# Nanobody recognition of a helical surface on an HU family protein

A surface that mixes charged, polar and nonpolar groups poses a chemical problem: a binder must cover the nonpolar parts while compensating the polar ones for the water they lose. Here that surface is a helix and its neighboring strands on an HU family DNA-binding protein from Aestuariivivens.

Target sequence: MAIPFRAIYKTVKLVTGYKKRWYASGFSRGRCDIHRLTQSIGQMSTMSPADVHGVIYALIDATITELKAGKIVEIGDFGTLKIKIRSKGVESQAEVNRKIIKTSEILFTPGRPMRQMLAELDYEKH

Starting nanobody sequence: QVQLVESGGGLVQAGGTLKLSCAASGSIADAVLLAWYRQAPGKQRELVASINSDGRLKYADSVKGRFTISKDNAENTLYLRMNSLKPEDTAVYYCKAAIWRDGLMWNYWGQGTQVTVSS

Predicted complex (target, then binder):
């Protein structure tokens, strides 16, 4: 199975001005929701789908709690999650306070098995 | 940026041996994947051999026992030793390196080297 992509044509700014160039743009084949995931995991173990579902939501809740506390959440070989903030610059240390914080995002860093999967991806033009 | 340049291709009779080289312009020691692919006319590009980040080797069934992939981190070079060559091994051979840098998986490909095996 391969990652699907299609050709798209868009305007980009180059040193010599604006030009139109062709690019590969990936798209999704569909969505795997939590119910599908729960069924798949249930088939890998003796746990009922209901128990699997409960554990998944508990993991989500625990992760949110730890991230709100400023912790890095490490989920084994899956990878890590952390909060990353960005601020504007100021002239003095005394001016550094919460008002200069502009954005926050959740940063995911994939673990080794996830990175190996990325290295081995195949692609399919549609 | 890492540039890959293949060499060592050419014309060889069936049963012969060739050694392909892929010189990299930067370090390959931290590559997540180093691989040789090939593409015969009218066919899709296929994996021939690879080395993953753990040093594990993988070979296509059609080349097992005949081809050997190896690398030299000090020389930043990937190799493919091809023994007992068959006419069906005729293809353009491509070197690939996949390197994790700056939160992204970067894919680098060489331009290819022609291998032609005559009967």
């Amino acid at each position: 199975m391969a990652i699907p992509f299609r050709a798209i044509y868009k305007t980009v700014k180059l040193v010599t001005g604006y030009k139109k160039r062709w690019y590969a743009s990936g798209f999704s084949r569909g969505r795997c929701d939590i119910h599908r995931l729960t069924q798949s995991i249930g088939q890998m173990s003796t746990m009922s789908p209901a128990d699997v579902h409960g554990v998944i939501y508990a993991l989500i809740d625990a992760t949110i709690t730890e991230l709100k506390a400023g912790k890095i959440v490490e989920i084994g070989d899956f990878g890590t999650l952390k909060i990353k903030i960005r601020s504007k610059g100021v002239e003095s240390q005394a001016e550094v306070n919460r008002k200069i914080i502009k954005t926050s995002e959740i940063l995911f860093t994939p673990g080794r098995p996830m990175r190996q999967m990325l290295a081995e991806l195949d692609y399919e033009k549609h | 940026q890492v540039q890959l340049v293949e060499s060592g291709g050419g014309l060889v009779q069936a049963g012969g041996t060739l050694k392909l080289s892929c010189a990299a312009s930067g370090s390959i020691a931290d590559a997540v994947l180093l691989a040789w692919y090939r593409q015969a006319p009218g066919k899709q590009r296929e994996l021939v051999a690879s080395i993953n980040s753990d040093g594990r080797l993988k070979y296509a069934d059609s080349v097992k026992g005949r081809f050997t992939i190896s690398k030299d981190n000090a020389e930043n070079t990937l190799y493919l030793r091809m023994n007992s060559l068959k006419p069906e091994d005729t293809a353009v051979y491509y070197c690939k390196a996949a390197i994790w840098r700056d939160g992204l998986m970067w894919n680098y490909w060489g331009q290819g080297t022609q291998v032609t095996v005559s009967s």

All structures and outcomes below are computed predictions, plausible but untested by experiment. Numbering is sequential along each chain and follows no antibody scheme. Each mutant is built on the running best and is carried forward only if it outperforms that design.

## The face of the helix

The first mutant is V32A+S53N+D54K+M105L. Binder V32 rests on target Q116 and A119, S53 grazes target R112 and Q116, D54 forms a salt bridge with that arginine, and M105 covers target R115, L118 and A119. Grafting these replacements onto the starting design greatly loosens its predicted grip. No reliable bound structure emerges, although a lysine facing R112 plausibly turns attraction into repulsion.

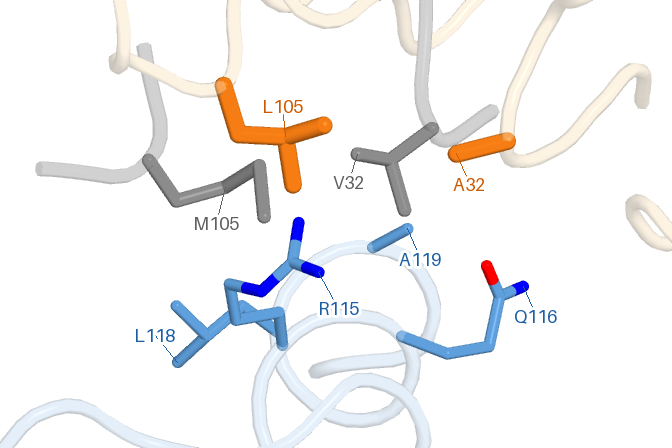
M105L and V32A near target R115, Q116, L118 and A119, with old side chains gray, new ones orange and target residues blue. The close-ups each come from a single predicted structure, whose polar contacts are dashed; the text goes by what most predictions agree on, which may be fewer bonds.

V32A+N52I+D54Q+K96E alters V32 and D54 again, along with N52, which lies against target Q116, and K96, which hydrogen-bonds to the backbone of target A119. Should the binder carry this set, its affinity is expected to fall sharply. Its placement is uncertain, but losing the salt bridge and the lysine donor may contribute.

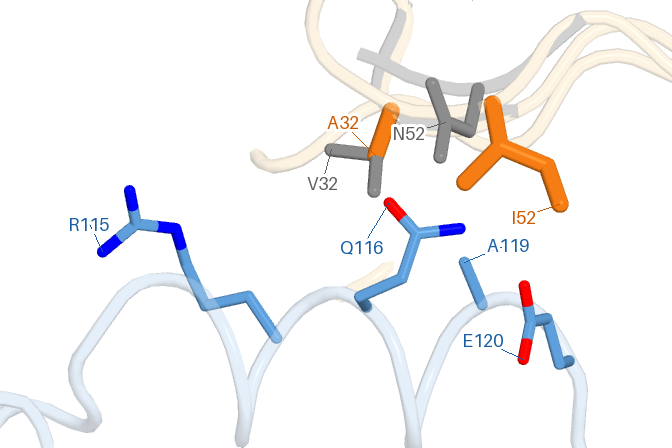
V32A and N52I, laid onto the earlier design's pose, near target R115, Q116, A119 and E120.

## The strands flanking the helix

R101E+N107Y changes the binder's CDR3 loop, where R101 has no lasting contact and N107 only brushes target Y123. With this pair, the binder is predicted to bind more tightly, and the mutant becomes the running best. Y107 packs against target Y123 and hydrogen-bonds to it and to the backbone of target L118. Since E101 stays unengaged, the tyrosine's longer reach, ring and hydroxyl probably explain the gain.

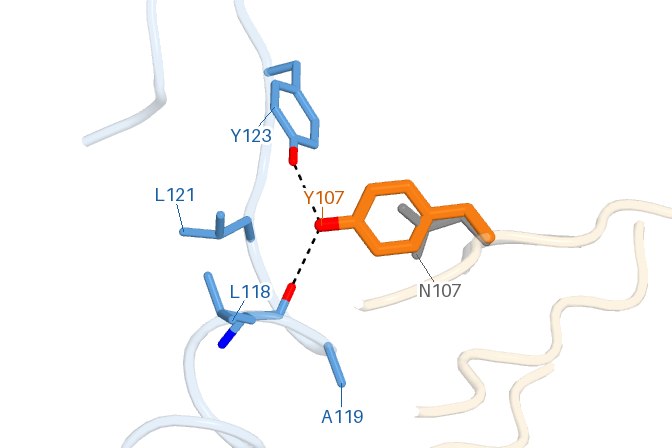
N107Y beside target L118, A119, L121 and Y123.

In N52F+G103N, the outgoing N52 touches target Q116, while G103 has no stable partner. The pair leaves the modelled hold tighter, and both replacements are carried forward. F52 spans target Q116 and E120, and N103 hydrogen-bonds to the backbone of target F108. Binder D54 and R56 also gain hydrogen bonds to Q116, and Y107 settles against target A119. Broader packing or the new link to the strand could be responsible.

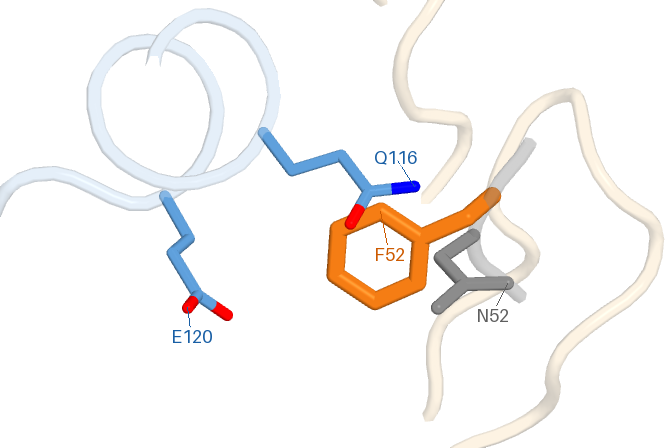
N52F beside target Q116 and E120.

F52N+N103G+L104E+Y107N replaces F52, N103 and Y107, with the contacts just described, and the unengaged L104. Predicted binding under this combination is severely impaired. N52 touches only target Q116, G103 and E104 find no partner, and N107 merely skims target Y123. Binder D54 and R56 also release Q116. The likely cause is the reversal of the earlier gains.

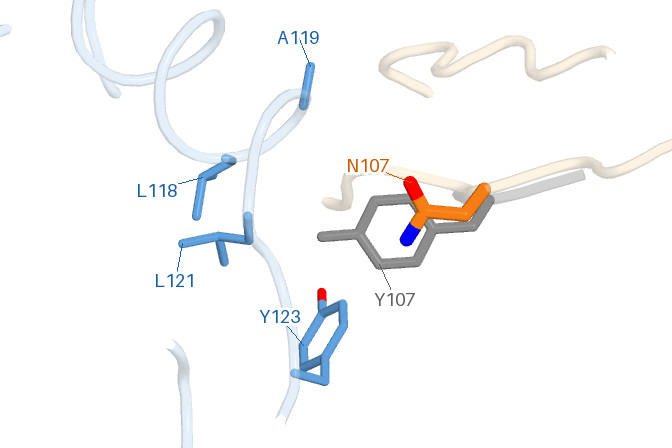
Y107N with target L118, A119, L121 and Y123.

## The polar end of the helix

V32Y+F52N+I99A+L104Q exchanges the valine on target Q116 and A119, the phenylalanine on target Q116 and E120, and two residues without steady contacts. Applied to this binder, it yields a tighter predicted complex and a new running best. Y32 lies along target R115 and Q116, hydrogen-bonding to R115 and, through its own backbone, to Q116. Binder S53 gains hydrogen bonds to target R112 and Q116. These additions apparently outweigh the losses: binder L33 and N52 no longer reach target E120, and D54 and R56 stop bonding to Q116. A99 and Q104 remain unengaged.

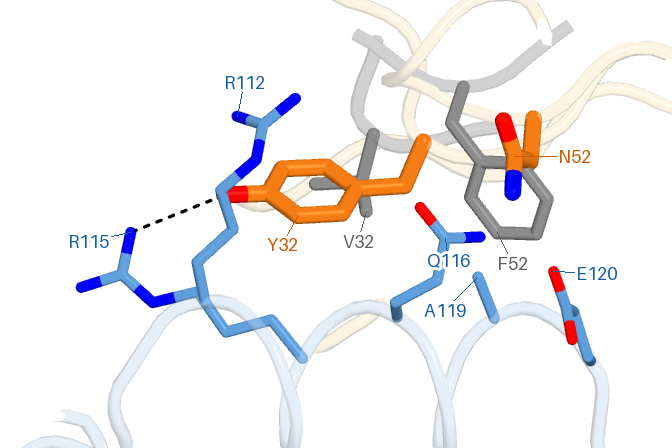
V32Y and F52N among target R112, R115, Q116, A119 and E120.

Y32H+L33R+S53K+Y107F alters the hydrogen-bonding Y32, S53 and Y107, plus L33, which sits on target A119. Grafting it onto the running best loosens the computed grip considerably. R33 reaches target E120, but H32 loses the bond to target R115, K53 brings positive charge beside target R112, and F107 makes only glancing contact. Repulsion and the missing hydroxyls probably both matter.

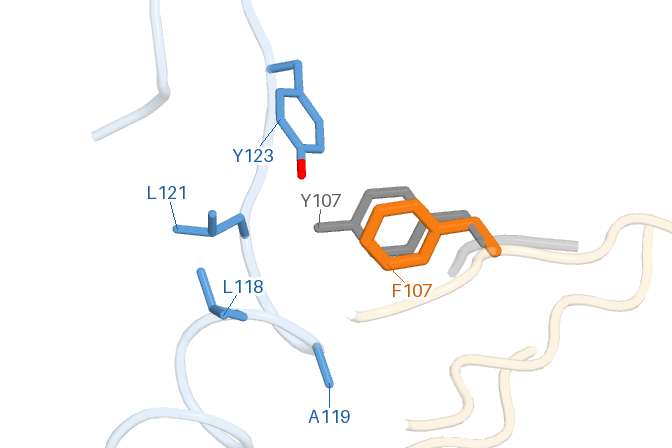
Y107F near target L118, A119, L121 and Y123.

A31V+D54G+W100Y+Y107N replaces the unengaged A31, the D54 paired with target R112, the W100 on target P110 and R115, and the Y107 bonded to target L118 and Y123. Should the binder carry these replacements, its predicted affinity will drop steeply. Y100 keeps the tryptophan's partners, V31 stays free and Y32 gains a bond to R112. However, the salt bridge, an S53 bond to R112 and the Y107 bonds disappear, which likely explains the drop.

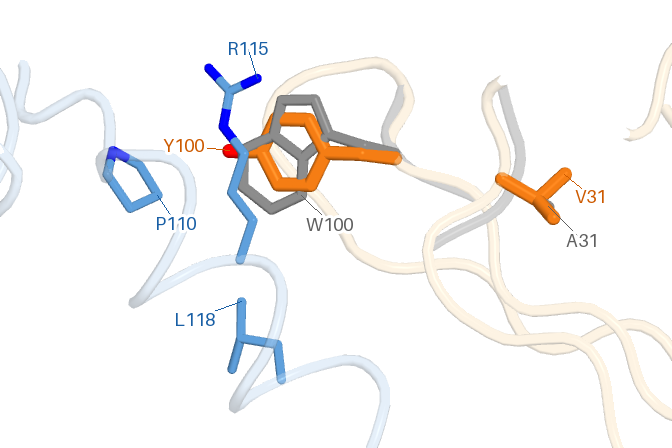
W100Y and A31V with target P110, R115 and L118.

## Across the helix and strands

D54F+A98S+N103R+Y107R revisits D54 and Y107, together with A98 on target A119 and N103 on the backbone of target F108. With this set, the modelled binder appears to bind far less tightly. R103 keeps its backbone bond and adds target L107 and T109, S98 stays on A119, and N52 bonds to target E120. Yet F54 and R107 offer only packing, and S53 loses a bond to target R112. Added contacts seemingly cannot repay the polar ones lost.

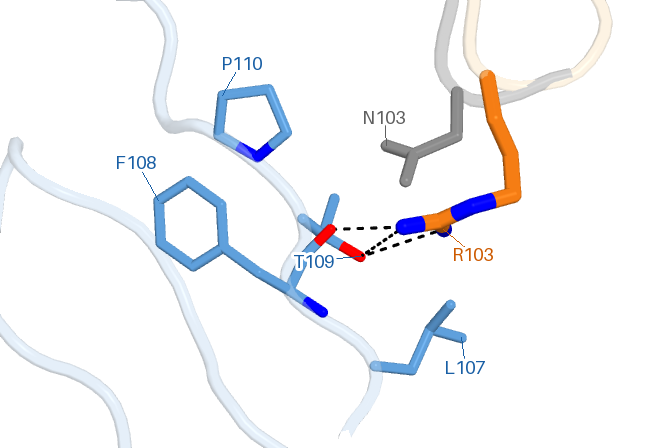
N103R beside target L107, F108, T109 and P110.

Y32D+A99I+Q104E+Y107N exchanges the tyrosine on target R115 and Q116, the tyrosine on target L118 and Y123, and two noncontacting residues. It leaves the predicted hold much looser than that of the running best. D32 forms a salt bridge with R115 and D54 bonds to Q116, but N107 scarcely reaches the target, and N52 and S53 lose contacts with Q116. A charge pair appears a poor substitute for the tyrosines.

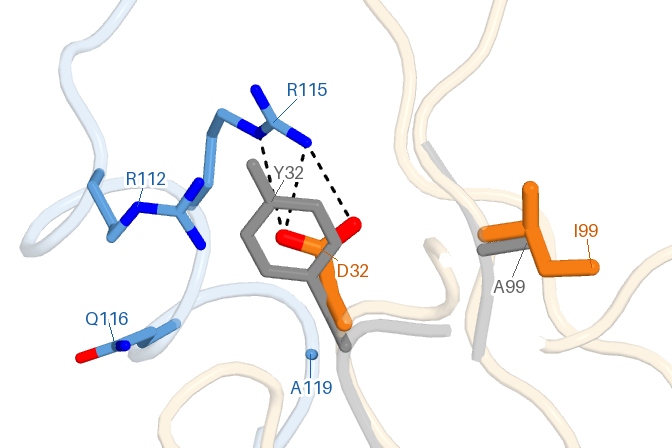
Y32D and A99I with target R112, R115, Q116 and A119.

S53Y+N103Q+M105I+Y107F changes the binder's hydrogen-bonding partners for target R112, Q116, F108, L118 and Y123, plus the methionine on the helix. Computed binding under these replacements is strongly impaired. Y53 trades side-chain hydrogen bonds for packing, Q103 shifts to target T109, I105 loses target R115, and F107 touches only target A119. The pattern suggests that bulk cannot stand in for well-placed hydroxyls.

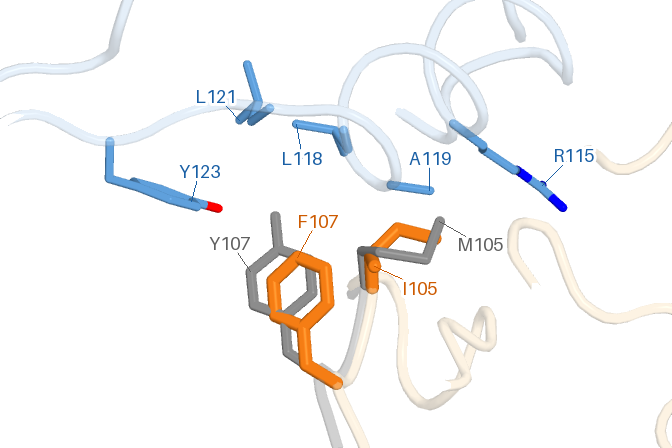
Y107F and M105I near target R115, L118, A119 and Y123.

Y32D+L33Y is confined to CDR1, where Y32 engages target R115 and Q116 and L33 meets target A119. The pair yields a far looser binder in the prediction. This time D32 forms no salt bridge and only grazes Q116. Y33 adds target E120 and K96 bonds to the A119 backbone, so losing Y32 seems the likelier cause.

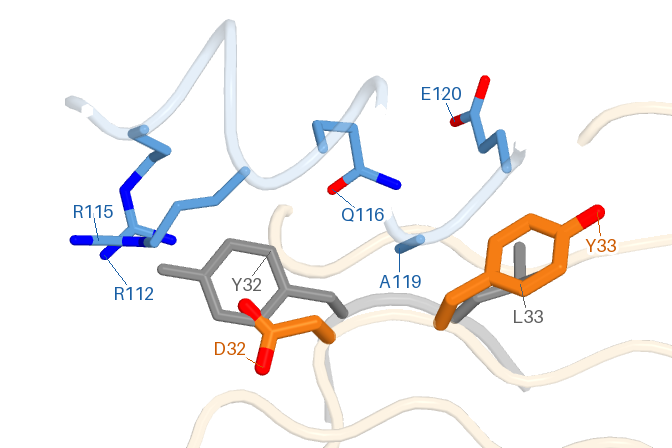
Y32D and L33Y near target R115, Q116, A119 and E120.

Y32L+L33G+S53G+N103P alters the same CDR1 pair, along with S53 on target R112 and Q116 and N103 on target F108. Grafting it onto the running best is expected to weaken the grip greatly. L32 and G53 retain their backbone hydrogen bonds but cannot make side-chain ones, G33 hardly meets target A119, and P103 leaves the strand. Backbone bonds alone appear insufficient, and the glycines may also make the loops floppier.

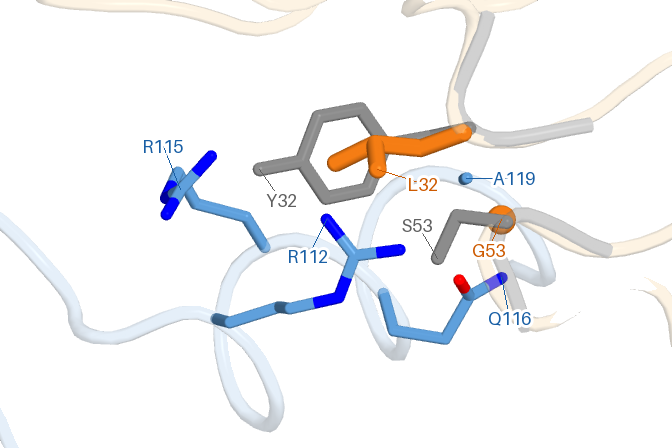
Y32L and S53G with target R112, R115, Q116 and A119.

In N52F+Y107S, the asparagine starts against target Q116 and the tyrosine against target L118 and Y123. Should the binder carry both replacements, its computed affinity will fall a long way. S107 loses contact, F52 rests on target E120, and the backbone of S53 releases Q116. Serine is probably too short to deliver its hydroxyl. F52 featured in an earlier improvement, so any cost it carries may depend on its neighbors.

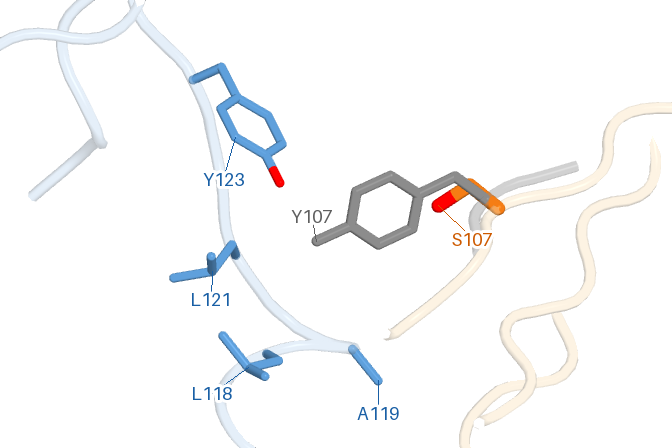
Y107S beside target L118, A119, L121 and Y123.

## Charged residues along the helix

Y32L+N52K+K96H+W100Y replaces Y32 on target R115 and Q116, N52 on that glutamine, K96, now only skimming target A119, and W100 on target P110 and R115. With these replacements, the binder is predicted to bind much less tightly. K52 forms a salt bridge with target E120, Y100 preserves the packing and H96 is unengaged. The loss may stem from missing hydrogen bonds, between binder position 32 and R115 and between S53 and Q116.

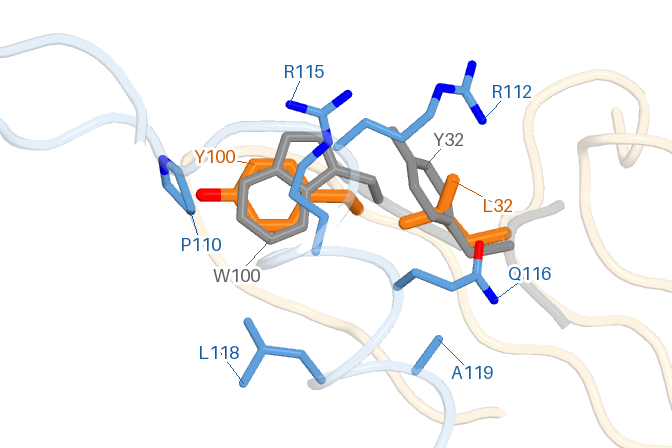
Y32L and W100Y among target P110, R112, R115 and Q116.

Y32L+S53E changes the hydroxyl-bearing residues that bond to target R112, R115 and Q116. The pair leaves the modelled hold looser. E53 forms a salt bridge with R112 and L33 reaches target E120, but L32 only packs against R115, and binder positions 32, 52 and 53 all let go of Q116. The favorable charge may partly offset that loss.

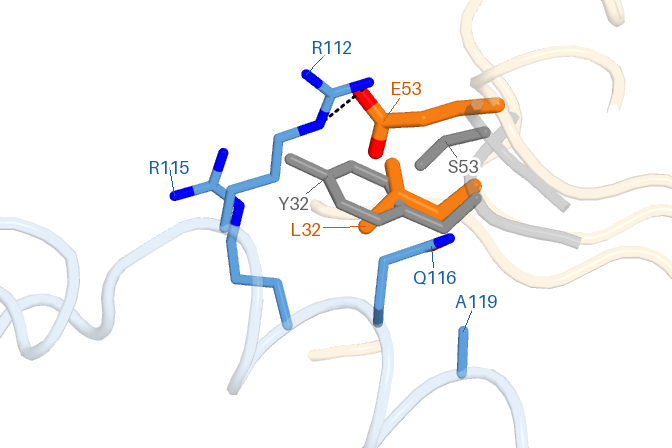
Y32L and S53E near target R112, R115, Q116 and A119.

L33T+K96F concerns the surroundings of target A119, which L33 rests against and K96 brushes. Predicted binding under this pair is heavily impaired. No dependable complex is obtained, and the modest original contacts do not explain so large an effect.

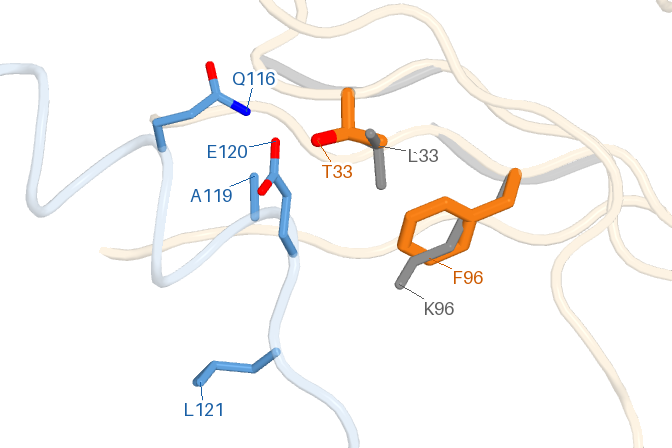
L33T and K96F, laid onto the earlier design's pose, near target Q116, A119, E120 and L121.

Y32V+L33E+S53D+M105L replaces residues that together cover target R112, R115, Q116, L118 and A119. Applied to the running best, it yields a binder expected to be far weaker. The bound arrangement is unresolved, but removing the tyrosine and placing a charge against nonpolar A119 are plausible costs.

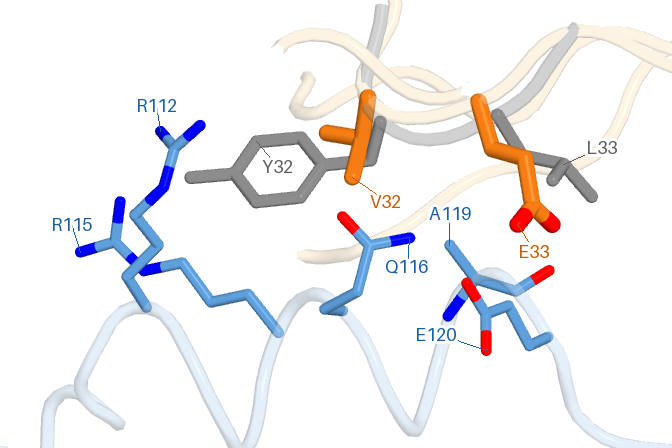
Y32V and L33E, laid onto the earlier design's pose, near target R115, Q116, A119 and E120.

## The interface as a whole

The best design is the mutant produced by V32Y+F52N+I99A+L104Q. Relative to the start it carries V32Y+I99A+R101E+G103N+L104Q+N107Y, and it is predicted to bind far better, with moderate confidence in the modelled interface.

Final nanobody sequence: QVQLVESGGGLVQAGGTLKLSCAASGSIADAYLLAWYRQAPGKQRELVASINSDGRLKYADSVKGRFTISKDNAENTLYLRMNSLKPEDTAVYYCKAAAWEDNQMWYYWGQGTQVTVSS

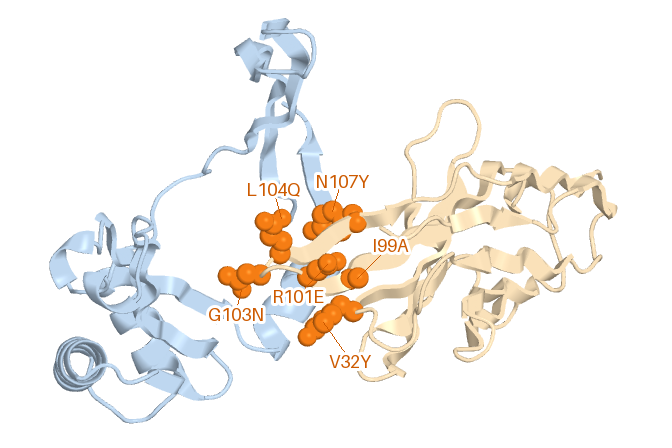
The final complex, with the target pale blue, the binder pale orange and side chains that differ from the start as orange spheres.

The predictions favor side chains that pack and hydrogen-bond at once: tyrosine at binder position 32 for target R115 and Q116, and tyrosine at 107 for target Y123 and the L118 backbone. Around target R112 and Q116, they favor a small hydroxyl at 53 and an acid at 54, with N52 alongside. Binder N103 reaches the backbone of target F108, while the nonpolar L33, A98, W100 and M105 cover the patch formed by target P110, R115, L118 and A119.

The predictions disfavor removing either tyrosine, placing positive charge beside target R112, giving up the D54 salt bridge, or trading existing hydrogen bonds for bulk or a new charge pair. Binder L33 and K96 also merit caution despite their modest contacts. Because every mutant combines replacements, these preferences for individual positions remain inferences.